Q: The target is a type II toxin-antitoxin system RelE/ParE family toxin: MRLRLTEAADRDIERILEDTLEFFGPNQLKAYSALIEQALGRVGTDPRGLVTSEREDIGPGVRSLRLADVARRRGAASHSLYFLPRADDADAVTVVLRVLHDRMEPRQRVALAILDRAPNAPPDEGDEPLDAQGASPGLR

The starting nanobody, numbered sequentially, is: QVQLVESGGGLVQAGGSLRLSCAASGSIDNFIIRGWYRQAPGKQRELVAAITGFGTIVYADSVKGRFTLSRDNAKNTVYLQMNSLKPEDTAVYYCNVYRDRDYWGQGTQVTVSS

Modelled complex:
Amino acid sequence: MRLRLTEAADRDIERILEDTLEFFGPNQLKAYSALIEQALGRVGTDPRGLVTSEREDIGPGVRSLRLADVARRRGAASHSLYFLPRADDADAVTVVLRVLHDRMEPRQRVALAILDRAPNAPPDEGDEPLDAQGASPGLR
Amino acid sequence: QVQLVESGGGLVQAGGSLRLSCAASGSIDNFIIRGWYRQAPGKQRELVAAITGFGTIVYADSVKGRFTLSRDNAKNTVYLQMNSLKPEDTAVYYCNVYRDRDYWGQGTQVTVSS
């Protein structure tokens, strides 16, 4: 509701859960899915709460939440959410930028997700509206 | 208190398609995972496809690209569209919902003939 995931964050979660199923099986998939849902709920409800951390080293306003700090069990998690917290007004949403393994270097990966928050950003050309026949009047 | 009813199984030739349905009765608003498992004779039950409570869909490697999980929230139903079926897909398919424990349907037989 007051939370949105970037396309990159959605792909991160998909990859994490597919790997979890492949390497650890469906019981761990259940556990990790529940943990991710709980963490997303936490940042949506209380994005500046005590379990979240300021990450100004990554970018202005960026915060993180370690899944290990949400899990009440030892060794339950090795990933973190990186997000932009909603403003205090009622219309703002928290934006989850990436979900990364704790051993990954986050700065460049998160910075790229900030720049590409819109899922339709062009790859490199951004070129021309094409002609009338097979033309693509859309944004590219 | 969650009852699951599967339908759509049957006999189909290799390369064919089937669509399985699983209607749930009772409230499943807070499920963690719902989807499909299968069990072939002499093998362990395996997860085929699942959707999380926050909308992420995952597939077993053996069906990825051929099977598509979808849902109709108004009907409280999930579907498994199975395309390009192979004899190896022959199994009893079970609808599943996990909340605090697993809830299972009765199973529906899928048989893929060569």

A: Every structure and outcome here is a computed prediction, with nothing measured in a lab.

Q: The first variant changes the binder's I to V at position 33, G to R at 53, F to K at 54 and T to S at 56. Tell me what that does to affinity.

A: It lowers predicted affinity sharply. In the starting binder, CDR2's F54 lies against target I13, L17, S33, I36, E37 and L40, while T56 meets target E14 and L17, and CDR1's I33 meets target L29 and K30. The variant cannot be placed reliably. A lysine plausibly suits the largely hydrophobic patch poorly, but no mutation is isolated.

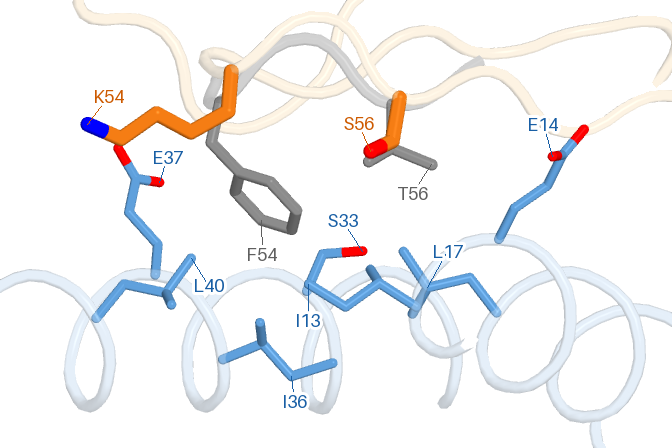
F to K at position 54 and T to S at 56, overlaid on the earlier pose near target I13, E14, L17 and I36, with old side chains gray, new ones orange and target residues blue. Here and below, any dashes link polar atoms that lie close in one sampled model; the text counts only contacts that most of the models share.

Q: How is the thermodynamic favourability of binding affected by Y to M at position 59?

A: It is predicted to go down steeply. This CDR2 tyrosine only grazes target E18 and L21, yet methionine leaves the pose uncertain. Such light contacts don't explain the loss.

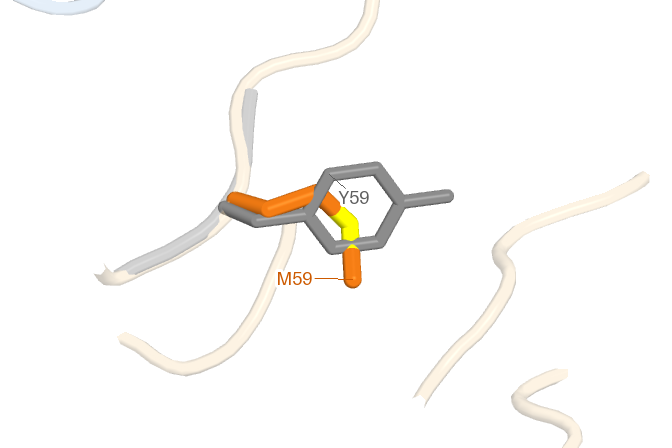
Y to M at position 59, with no target residue near enough to draw.

Q: F to L at position 31 would impair recognition of the target. True?

A: True, as modelled. Either side chain at this CDR1 position just brushes target E37, but binder I32 and I33 lose contact with target K30. The ring may help position its neighbours.

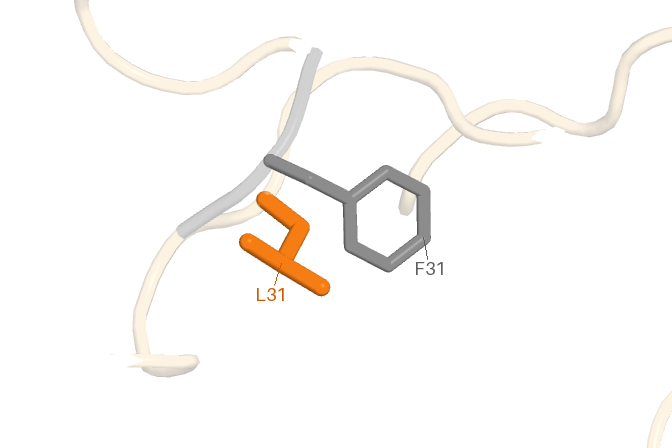
F to L at position 31, with no target residue within drawing range.

Q: Is T to V at position 56 enhancing, neutral or detrimental for affinity?

A: Strongly detrimental, by prediction. Threonine rests against target E14 and L17, and valine yields no dependable pose. The two are similar in shape, so the hydroxyl may matter beside the acidic E14.

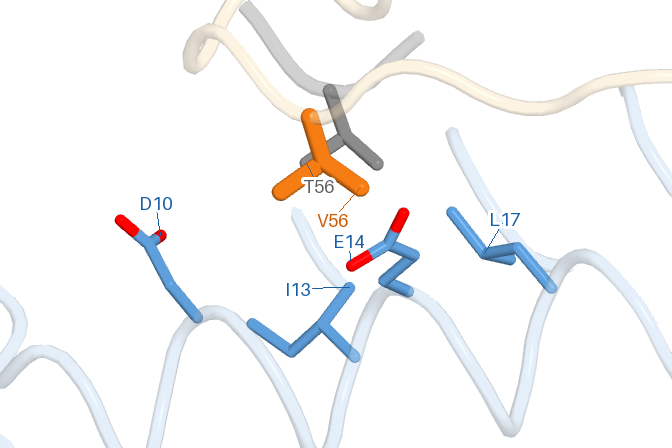
T to V at position 56, beside target D10, I13, E14 and L17.

Q: How would you describe the combined impact on binding of I to N at position 32, T to P at 52, G to K at 53 and D to K at 102?

A: Very negative, the prediction suggests. Beforehand, binder I32 touches target K30 and A34, binder T52 and G53 skim the surface, and CDR3's D102 forms a salt bridge with target K30. Afterwards no convincing complex emerges. The charge reversal could repel K30, and proline could distort CDR2, but their effects can't be separated.

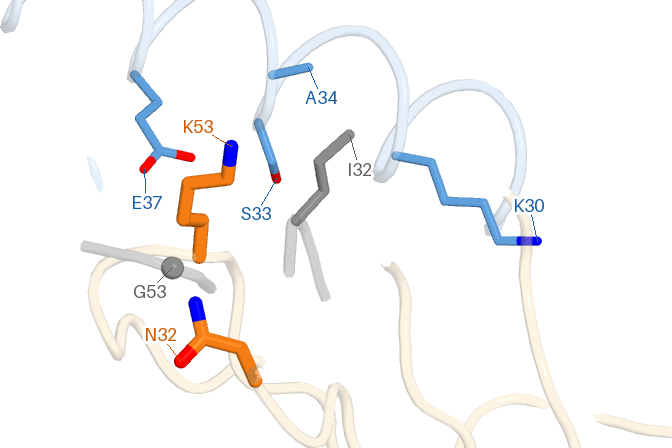
I to N at position 32 and G to K at 53, overlaid on the earlier pose near target K30, S33, A34 and E37.

Q: Still on the starting design, tell me what Y to T at position 98 does to affinity.

A: It raises predicted affinity, making this the best design so far. The CDR3 tyrosine leans on target K30. Threonine keeps that contact and adds a hydrogen bond to the lysine, which may outweigh binder I33 losing touch with target L29.

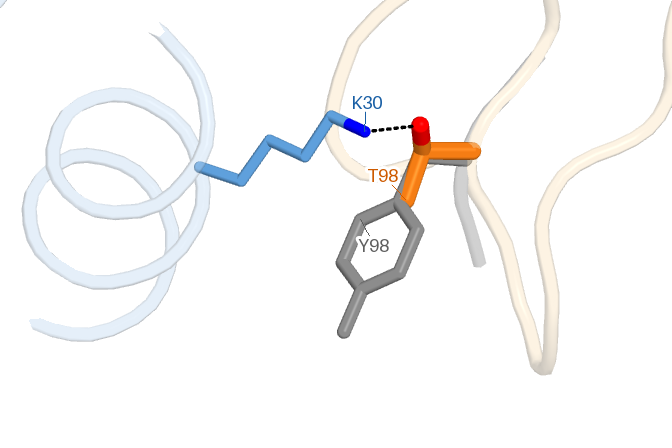
Y to T at position 98, next to target K30.

Q: With T98 carried forward, how does Y to K at position 59 affect the favourability of binding?

A: It goes down in the prediction, so tyrosine stays. Lysine might seem suited to target E18, but like tyrosine it makes only glancing contact with target E18 and L21. The contacts leave the drop unexplained.

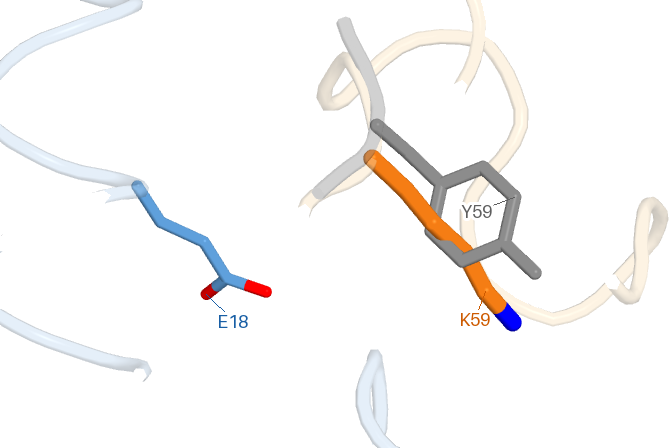
Y to K at position 59, near target E18.

Q: I to L at position 33 would impair recognition. True?

A: Not true; recognition is predicted to improve, and leucine is kept. Isoleucine here reaches only target K30, whereas leucine also reaches target L29. Branching farther from the backbone probably fits this spot better. Binder T98 loses its hydrogen bond to K30, so that bond seems dispensable.

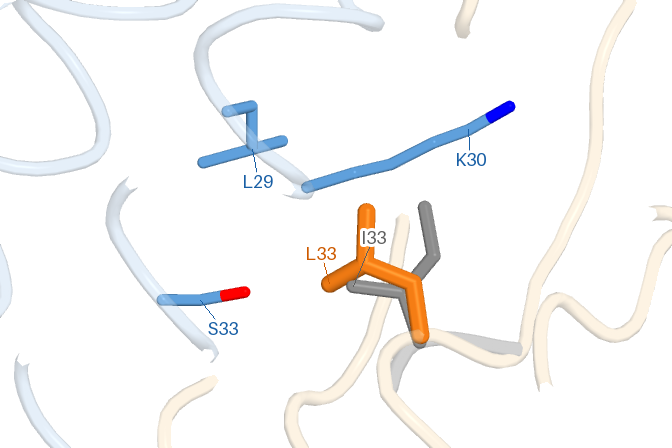
I to L at position 33, with target L29, K30 and S33.

Q: Classify the effect on affinity of L to E at position 33, F to S at 54, T to V at 56 and V to F at 58 together.

A: Heavily detrimental, as computed, and the set is dropped. Binder L33 and F54 cover hydrophobic surface, including target L29, I36 and L40, which glutamate and serine would cover poorly. Binder V58 nestles against target L17, E18 and L29, where a ring might crowd. Valine at 56 is also unfavourable alone in the earlier variant. The new pose is unreliable, and the blame can't be divided.

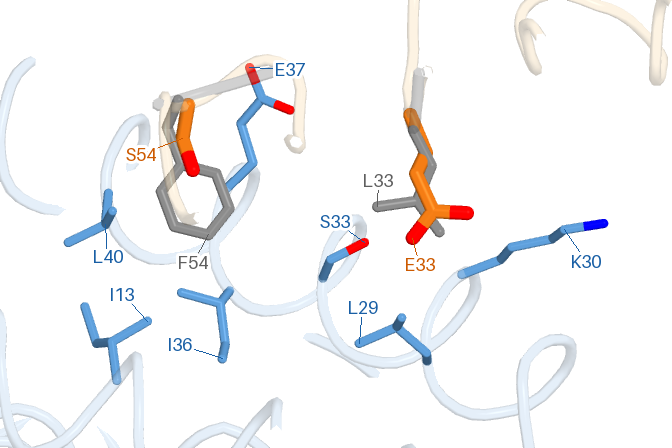
F to S at position 54 and L to E at 33, overlaid on the earlier pose near target I13, L29, K30, I36 and L40.

Q: What is the impact on binding of R to M at position 34, Y to K at 59, T to Y at 98 and R to L at 99?

A: Positive, according to the prediction, and all four enter the best design so far. Binder K59 now makes a backbone hydrogen bond with target E18, which tyrosine only grazes, and the restored Y98 lies against target K30 as threonine does. Binder positions 34 and 99 have no consistent target contact before or after. Elsewhere, binder I32 shifts from target K30 to S33, while binder L47 and T52 ease off target P26 and S33, respectively. Taken singly, the earlier variants favour neither K59 nor Y98, so removing the arginines may help, or the mutations may cooperate.

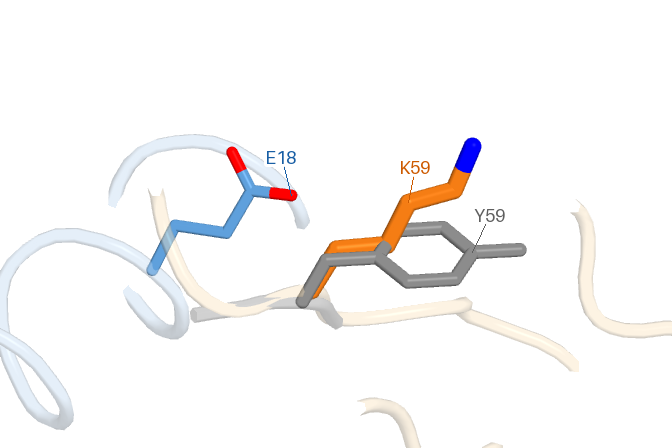
Y to K at position 59, alongside target E18.

Q: From there, tell me what I to V at position 32 does to affinity.

A: It leaves predicted affinity about the same, and isoleucine stays. Valine retains the contacts with target S33 and A34 and adds K30, suggesting that isoleucine's extra carbon contributes little.

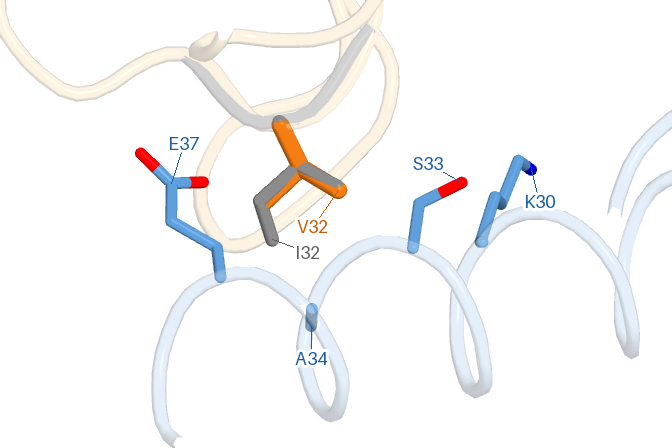
I to V at position 32, among target K30, S33, A34 and E37.

Q: How is the favourability of binding affected by T to S at position 52?

A: It is expected to go down, so threonine remains. This CDR2 residue lightly touches target L17 and S33, while serine holds no lasting contact. Binder L33 and F54 gain contact with target S33, and F54 with target L17, apparently without compensating. Threonine's methyl group may help shape the loop.

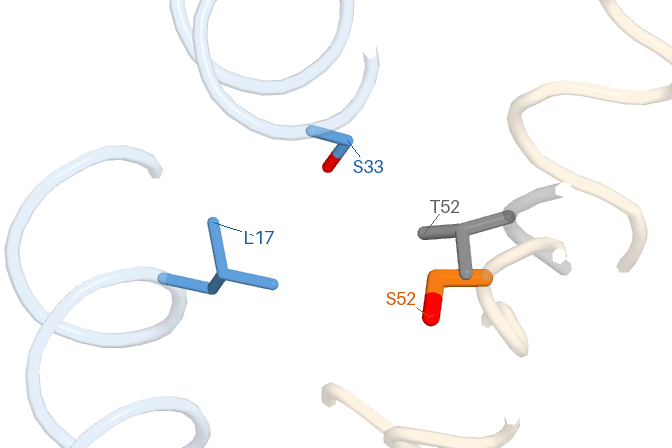
T to S at position 52, near target L17 and S33.

Q: F to V at position 54 would impair recognition. True?

A: True, and the predicted loss is large. Phenylalanine sits against target I13, I36, E37 and L40. Valine trades I13 and I36 for target M1 and L5. New hydrogen bonds appear, backbone ones linking binder G53 and V54 with target E37 and another linking binder T56 with target D10, while binder Y37 leaves target P26. The nanobody seems to shift, and the polar gains apparently cannot replace the ring.

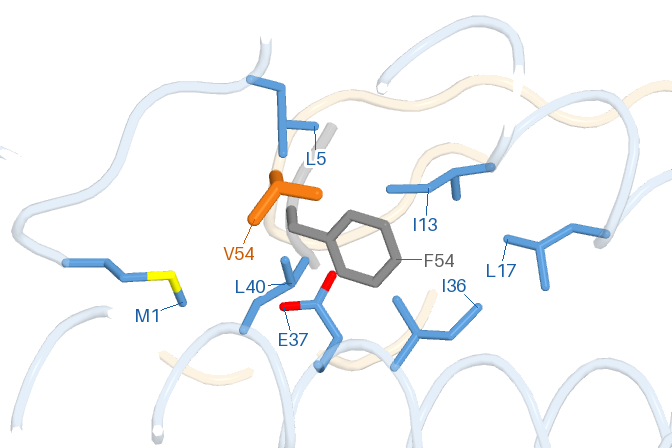
F to V at position 54, with target M1, L5, I13, I36, E37 and L40.

Q: Keeping F54, classify Y to K at position 98: enhancing, neutral or detrimental?

A: Severely detrimental to predicted affinity. Tyrosine rests along target K30, and with lysine the binder has no well-defined placement. Uncharged tyrosine and threonine are both accommodated here, so repulsion between the lysines is a likely cause.

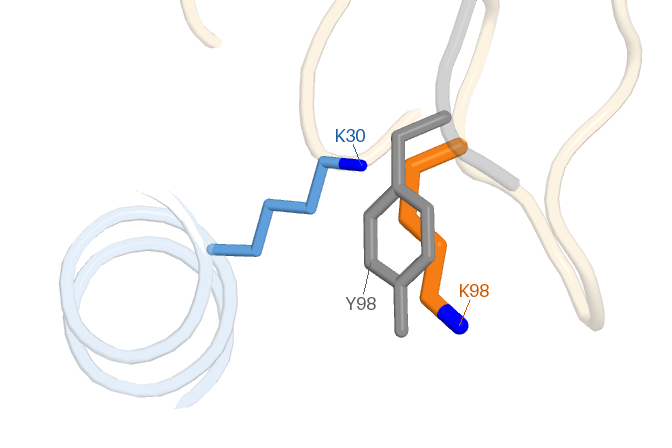
Y to K at position 98, beside target K30.

Q: Back on the best design so far, how would you describe the impact of F to D at position 54?

A: Strongly negative for predicted binding. The ring's fit against target I13, I36 and L40 gives way to an unresolved pose. Aspartate is short, costly to bury and probably repelled by target E37.

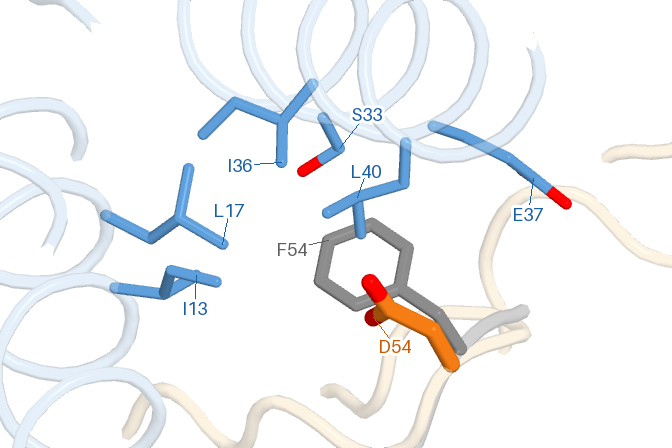
F to D at position 54, overlaid on the earlier pose near target I13, L17, I36, E37 and L40.

Q: And tell me what D to I at position 102 does to affinity instead.

A: It lowers computed affinity greatly. Aspartate pairs with the positive charge of target K30, which isoleucine cannot do, and no trustworthy pose remains. This lone mutation suggests that the salt bridge is an important anchor.

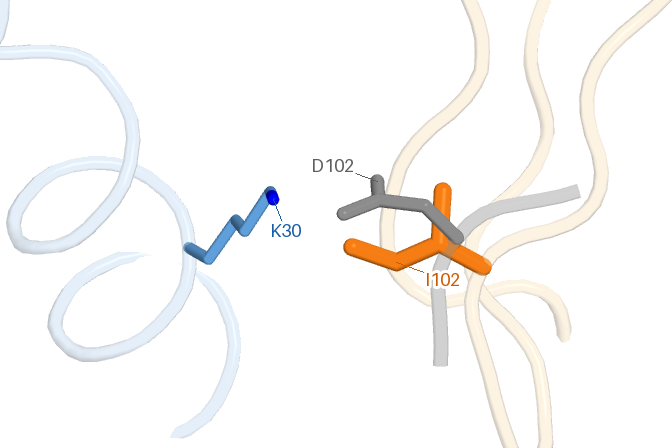
D to I at position 102, near target K30.

Q: Which design is best overall?

A: The one that differs from the start by I to L at position 33, R to M at 34, Y to K at 59 and R to L at 99, with position 98 back at tyrosine. Its interface is confidently modelled, and its predicted binding is far better than the starting design's.

Its sequence is: QVQLVESGGGLVQAGGSLRLSCAASGSIDNFILMGWYRQAPGKQRELVAAITGFGTIVKADSVKGRFTLSRDNAKNTVYLQMNSLKPEDTAVYYCNVYLDRDYWGQGTQVTVSS

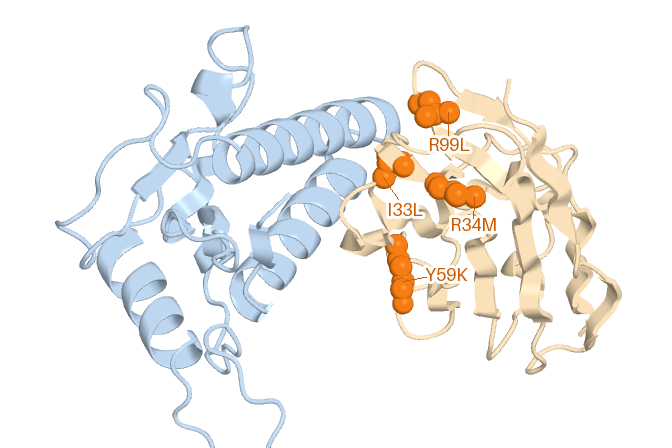
The whole final complex, with the target pale blue, the binder pale orange and side chains that differ from the start as orange spheres.

Q: So what does this target want from a binder?

A: The predictions favour hydrophobic cover for its helical surface, flanked by complementary charges. Binder position 54 does best with phenylalanine's large ring against target I13, I36 and L40, and position 33 with leucine against target L29 and K30. Around K30, the binder is best served by an acid at 102 and an uncharged tyrosine or threonine at 98. Threonine is preferred at 52 and 56 and phenylalanine at 31, while 32 accepts isoleucine or valine.

Binder V58 and the framework's Y37 and L47 add nonpolar contact, and binder K64 forms a salt bridge with target E18, though none is mutated alone. Lysine at binder position 59 appears in an improvement only alongside other mutations.

The predictions argue against small or charged residues at binder position 54, a positive charge at 98, losing the acid at 102, valine at 56 and methionine at 59. They also urge care at lightly touching positions such as 31 and 52, where even conservative mutations cost predicted affinity.